User: The target is a cupin domain protein from Burkholderiales: MTPEYKIQFEQMEWVEVGDGMRFKRFQQDELQLRLVEWDKAMVHPNWCLKGHIGYMVEGEVEIDIAGKVFNYKKGDVFVLPDGEAHKHRPKVLTEKAQFFAVEKVS
The starting minibinder is: QELSPEELIEKLRQVLQQMAQLVQQGGDHSPETKLLIRTFMRLAMMLGEVGEDNPEVNREANELMDQFQDILHEHVQRRRRRRRRRRQ

In silico complex, binder last:
């Protein structure tokens, strides 16, 4: 059982969600790795309850975390636990924003 | 008439079932697939609005969104498998 030690997102196809969202996903065991891209028109339909540890690759976003708003730009890390207490909703401030995230597979 | 959260959840499940069937059939960027994606997002917006302060509704909405993304990812993977079959 040999895990993948190197993931090349550049060789993957984008999953086009539409409405300003697309992603690439790799899952190994209980974790998934995502490269996510949003544009400024994106509106997330609901509060997100999934935990993420993410790194901003490009752009700038605001994240409303249970009523408190935080700003994240290129180089920043967001750390969001699972659950209603840490529910969050993004707003893209730049033409595009991109982040890498590690998430538990539920 | 406004739809209840329960009615919206059921409609979202039905859309996911239809999307899963279309992915298994190998549709090539069909207008029907695009319409189902847009329909899902519209209903999800409605569910988010009517269930804003309800943790159980939020949980259901997140589970449905995860399933939606799984189906879209499967669509990309099936497209790759179909290309391999045609190579023969």
């Amino acid at each position: 059982m040999t895990p993948e030690y190197k993931i090349q997102f550049e060789q993957m196809e984008w999953v086009e969600v539409g409405d300003g969202m697309r992603f690439k996903r790799f899952q190994q065991d209980e974790l998934q790795l995502r490269l996510v891209e949003w544009d400024k028109a994106m509106v997330h339909p609901n509060w997100c309850l999934k935990g993420h540890i993410g790194y901003m690759v490009e752009g700038e976003v605001e994240i409303d975390i249970a009523g408190k708003v935080f700003n994240y730009k290129k180089g920043d890390v967001f750390v969001l636990p699972d659950g209603e207490a840490h529910k969050h909703r993004p707003k893209v401030l730049t033409e595009k924003a991109q982040f890498f995230a590690v998430e538990k597979v539920s | 008439q406004e739809l209840s959260p329960e009615e919206l959840i059921e409609k979202l499940r039905q859309v996911l079932q239809q999307m899963a069937q279309l992915v298994q059939q190998g549709g090539d960027h069909s207008p029907e697939t695009k319409l189902l994606i847009r329909t899902f997002m519209r209903l999800a917006m409605m569910l988010g609005e009517v269930g804003e302060d309800n943790p159980e509704v939020n949980r259901e909405a997140n589970e449905l969104m995860d399933q939606f993304q799984d189906i879209l990812h499967e669509h990309v993977q099936r497209r790759r498998r179909r290309r391999r079959r045609r190579r023969q």
Where do they meet?

Expert: The binder's second and third helices cover target strands bearing V15, V17, F23 and R25, plus the target's V43–K50 loop. All structures and binding effects here are computed, and none has been tested experimentally.

User: A61G/H73F: good idea or bad idea for binding?

Expert: Good idea: predicted affinity rises, making this the baseline. Binder A61 rested against target N46, whereas G61 hydrogen-bonds to it through the backbone, perhaps because glycine allows a closer approach. F73 keeps histidine's contacts with target V15 and R25, using a greasier ring. Either edit could be responsible.

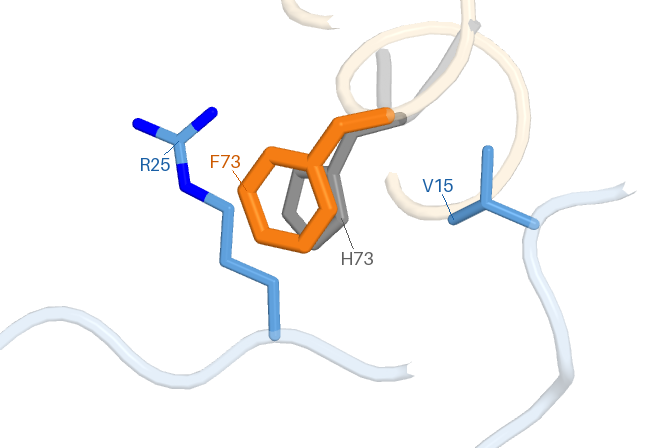
H73F beside target V15 and R25, with the old side chain gray, the new one orange and target residues blue. The close-ups each come from a single predicted structure, whose polar contacts are dashed; the text follows the consensus of the predictions, so the two can differ.

User: Good or bad for binding: D66E/L72A?

Expert: Good, in the model, so both join the baseline. Binder D66 had no stable contact after the previous step; the longer E66 forms a salt bridge with target K50. A72 largely gives up leucine's packing on target V15 and V17, but binder I37 now meets V17 and F73 reaches target F23. Better reach and reduced crowding may both contribute.

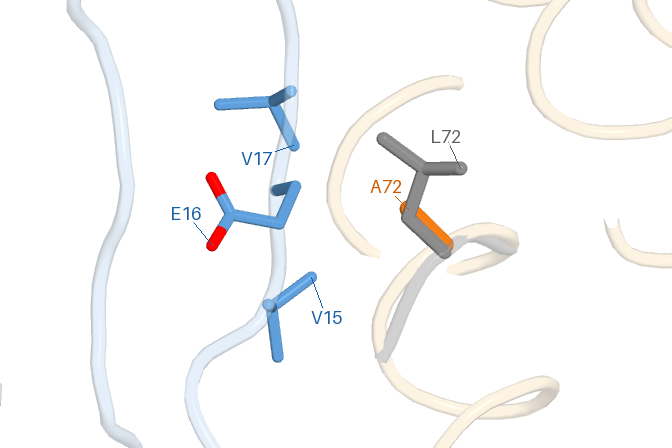
L72A with target V15, E16 and V17.

User: Does N58H/N62S strengthen or weaken the complex?

Expert: It is predicted to weaken it. Binder H58 trades a hydrogen bond to the target's W47 backbone for one to target E84. S62 still holds target L49 but loses asparagine's bond to W47 and packing on C48, probably because serine is too short.

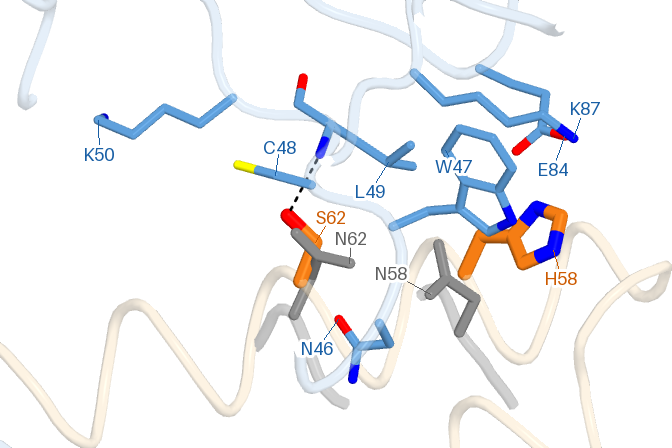
N58H and N62S by the target's N46–K50 stretch, E84 and K87.

User: Predict the outcome of N58H/I71L on complex formation.

Expert: It should be about unaffected, so the baseline stays. Binder H58 again swaps target W47's backbone for E84, while position 71 makes no lasting contact either way. That points to N62S as the previous step's likely problem.

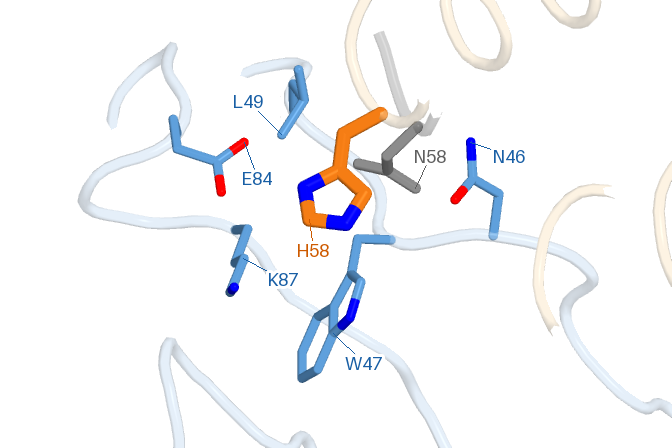
N58H near target N46, W47, L49, E84 and K87.

User: Is E66M/V76A a good idea or a bad one?

Expert: A bad one; predicted binding drops. Uncharged M66 cannot keep the binder's salt bridge to target K50. A76 only grazes target V15, where valine packed on both E13 and V15. Either loss could matter.

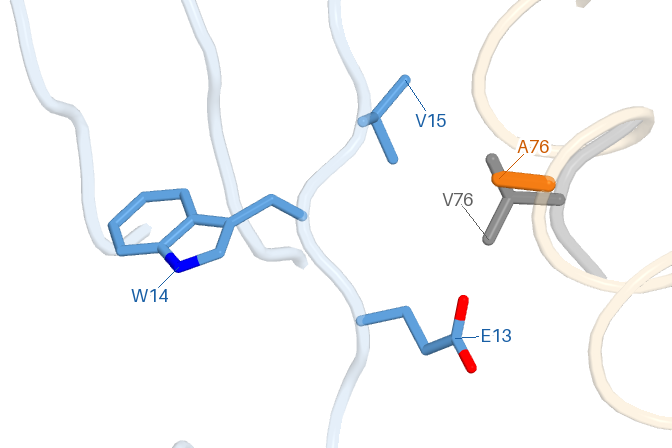
V76A opposite target E13, W14 and V15.

User: Good or bad for binding: E2P/F73H?

Expert: Neither, by the prediction, and the baseline stands. Binder position 2 stays off the interface, and H73 touches target V15, F23 and R25 as phenylalanine does. Either flat ring seems to serve, which cautions against crediting F73 alone for the first step.

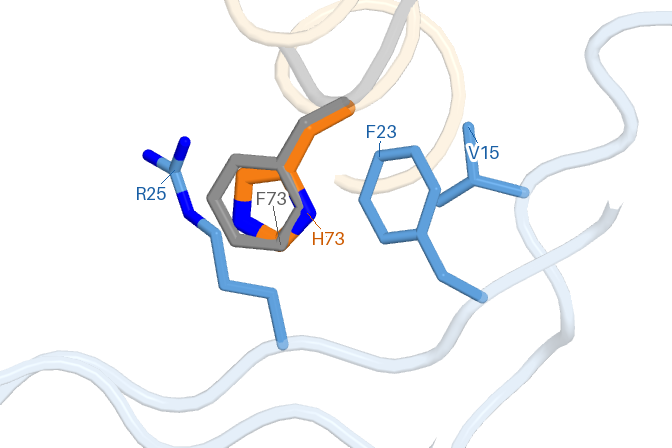
F73H against target V15, F23 and R25.

User: Does F68I/V76I strengthen or weaken the complex?

Expert: It weakens the modeled complex. Binder F68 lay against target V17, which I68 hardly reaches, while I76 retains valine's contacts with target E13 and V15. Losing the ring is the likelier cause, though it isn't isolated.

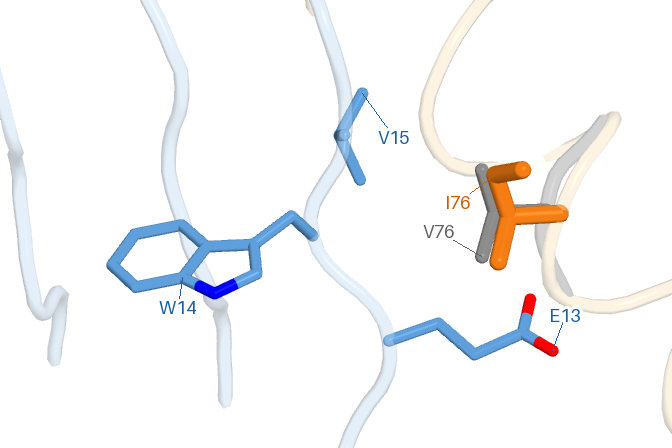
V76I next to target E13, W14 and V15.

User: What does D70E/F73Y do to complex formation?

Expert: It is predicted to disfavor it. Binder E70 keeps the salt bridge to target R25, and Y73 keeps the ring's partners. Binder I37 slips off target V17, but the contacts at the edited positions don't explain the decline.

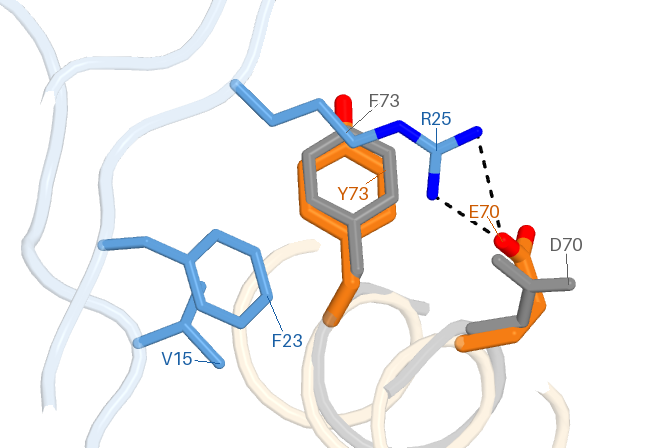
D70E and F73Y with target V15, F23 and R25.

User: I37K/F73M: good idea or bad idea?

Expert: Bad idea; expected binding falls sharply. Binder K37 replaces hydrophobic packing on target V17 with a hydrogen bond to the target's E16 backbone, and flexible M73 loses target F23. Both edits remove nonpolar contact, plausibly at a cost.

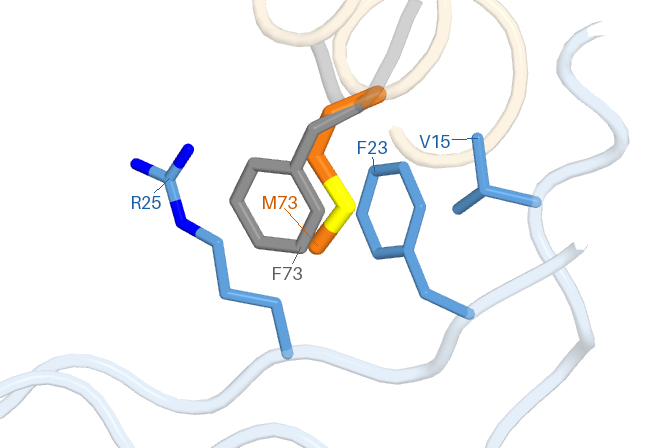
F73M near target V15, F23 and R25.

User: Good or bad for binding: A44I/N62Q?

Expert: Very bad, the model suggests. Binder I44 leaves target P45 for a backbone hydrogen bond to target N46, and binder M41 loses P45 too. The longer Q62 holds target L49 but misses W47 and C48. Extra bulk may displace the binder from this loop.

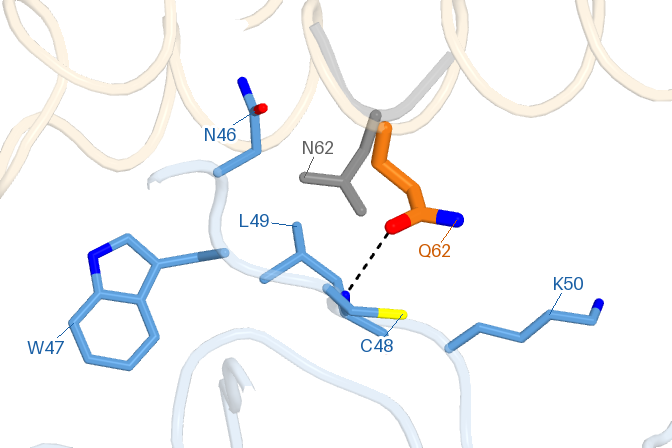
N62Q along the target's N46–K50 stretch.

User: Does A44K/F73L strengthen or weaken the complex?

Expert: It weakens it greatly, as modeled. Binder K44 hydrogen-bonds to target N46 instead of packing on P45, and L73 loses target F23. As with A44I/N62Q, binder I37, M41 and N58 also lose contacts, suggesting that position 44 has little room.

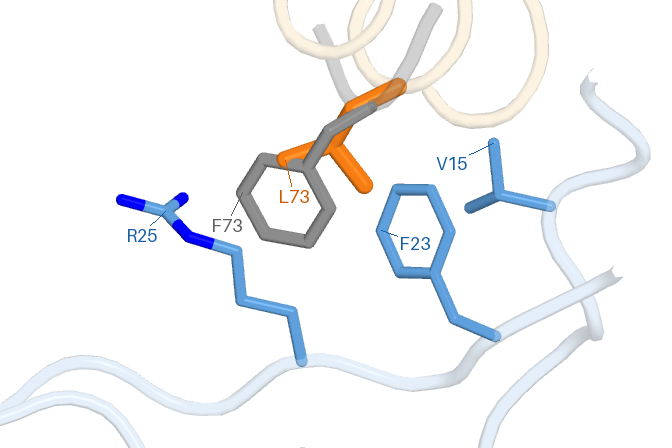
F73L beside target V15, F23 and R25.

User: Predict the outcome of M41Q/A44D on complex formation.

Expert: It is expected to be disfavored. Binder Q41 exchanges packing on target M21 and P45 for hydrogen bonds to the target's V17 and D19 backbone, while D44 bonds to target N46. Binder positions 44 and 65 also lose P45, and the polar gains apparently don't compensate.

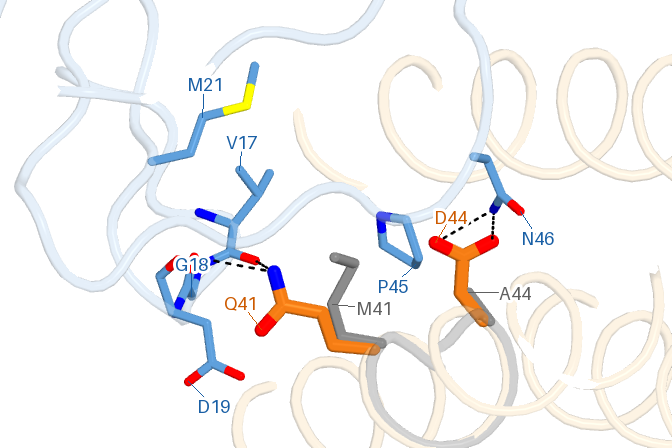
M41Q and A44D among target V17, G18, D19, M21, P45 and N46.

User: P55R/Q69P: good idea or bad idea?

Expert: Bad idea; predicted binding plunges, and the binder's placement becomes too uncertain to read contacts. Binder P55 only brushed target E84, whereas Q69 packed on target F23. A mid-helix proline lacks the backbone NH that a helix needs and may distort it, though R55 could contribute.

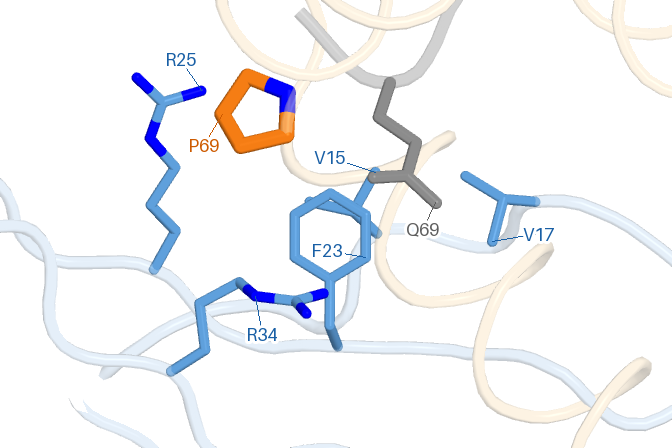
Q69P, overlaid on the baseline's pose, with target V15, V17, F23, R25 and R34.

User: Good or bad for binding: N62D/A72G?

Expert: Predicted to be very bad. Binder D62 keeps target L49 but loses W47 and C48, perhaps because aspartate lacks asparagine's hydrogen-bond donor. G72 gives up alanine's faint contact with target V17 and may loosen the helix.

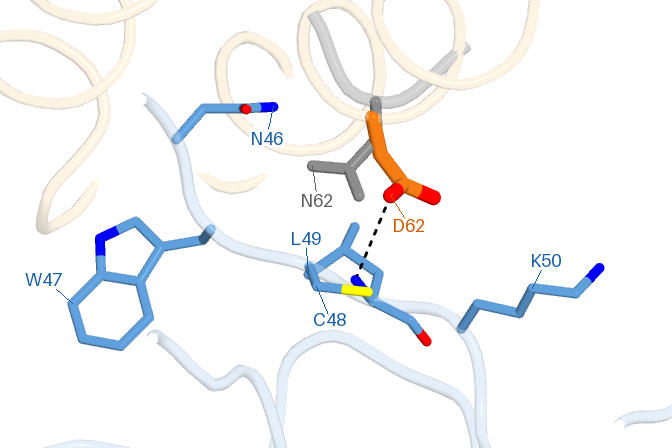
N62D by the target's N46–K50 stretch.

User: Does R38V/P55R strengthen or weaken the complex?

Expert: It weakens the computed complex substantially. Binder position 38 has no lasting contact either way, R55 packs on target E84 without a salt bridge, and binder G61 loses its bond to target N46. That hardly explains so large a drop; possibly proline helps start the third helix.

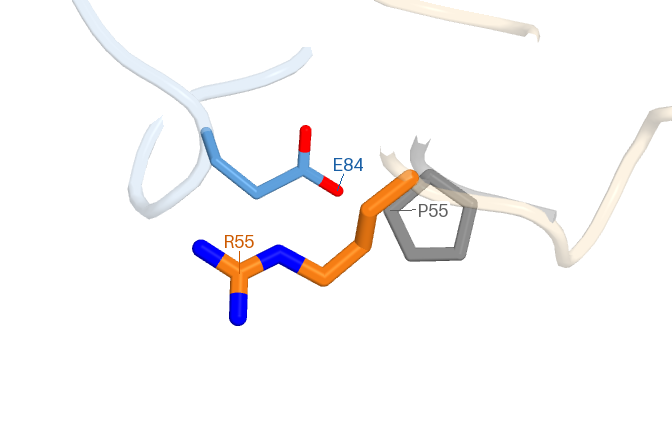
P55R near target E84.

User: How does G61A/V76F affect complex formation?

Expert: It is predicted to disfavor it. Restoring binder A61 removes the backbone bond to target N46. The bulkier F76 keeps target V15 but shifts from E13 to E16, and binder F73 loses target F23. Crowding at either position could be responsible.

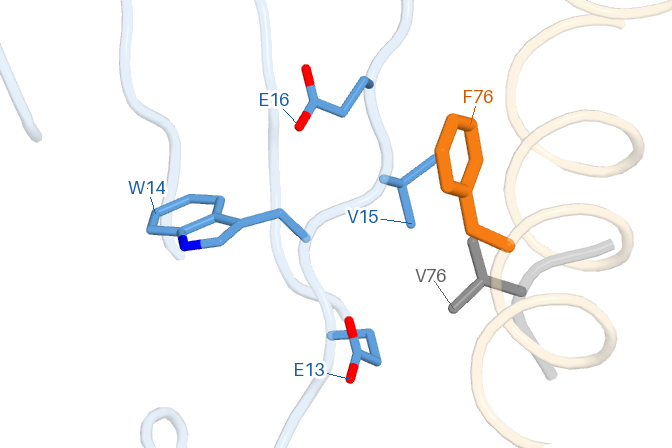
V76F opposite target E13, W14, V15 and E16.

User: Which design is best overall?

Expert: The baseline carrying A61G/D66E/L72A/H73F, predicted to bind far better than the start, with a confidently modeled interface: QELSPEELIEKLRQVLQQMAQLVQQGGDHSPETKLLIRTFMRLAMMLGEVGEDNPEVNREGNELMEQFQDIAFEHVQRRRRRRRRRRQ

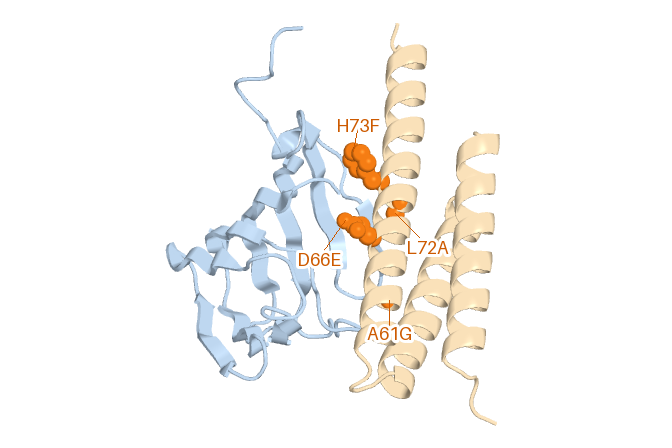
The final complex, with the target pale blue, the binder pale orange and side chains that differ from the start as orange spheres.

User: What does this target want from a binder?

Expert: The edits came in pairs, so individual preferences are inferences. On the target's strands, the predictions favor hydrophobic binder I37 and F68 against V17, a medium-sized V76 against V15, alanine at 72, and phenylalanine or histidine at 73 reaching F23, which binder Q69 also covers.

At the target's loop, they favor binder M41, M45, M65 and a small A44 around P45, glycine at 61 beside N46, and asparagine at 62 bonding to the W47 and L49 backbone. Binder E66, D70 and R83 supply opposite charges for target K50, R25 and E13.

They argue against polar replacements at binder 37 and 41, larger residues at 44, non-aromatic ones at 68 and 73, arginine at 55, proline at 69, and serine, glutamine or aspartate at 62.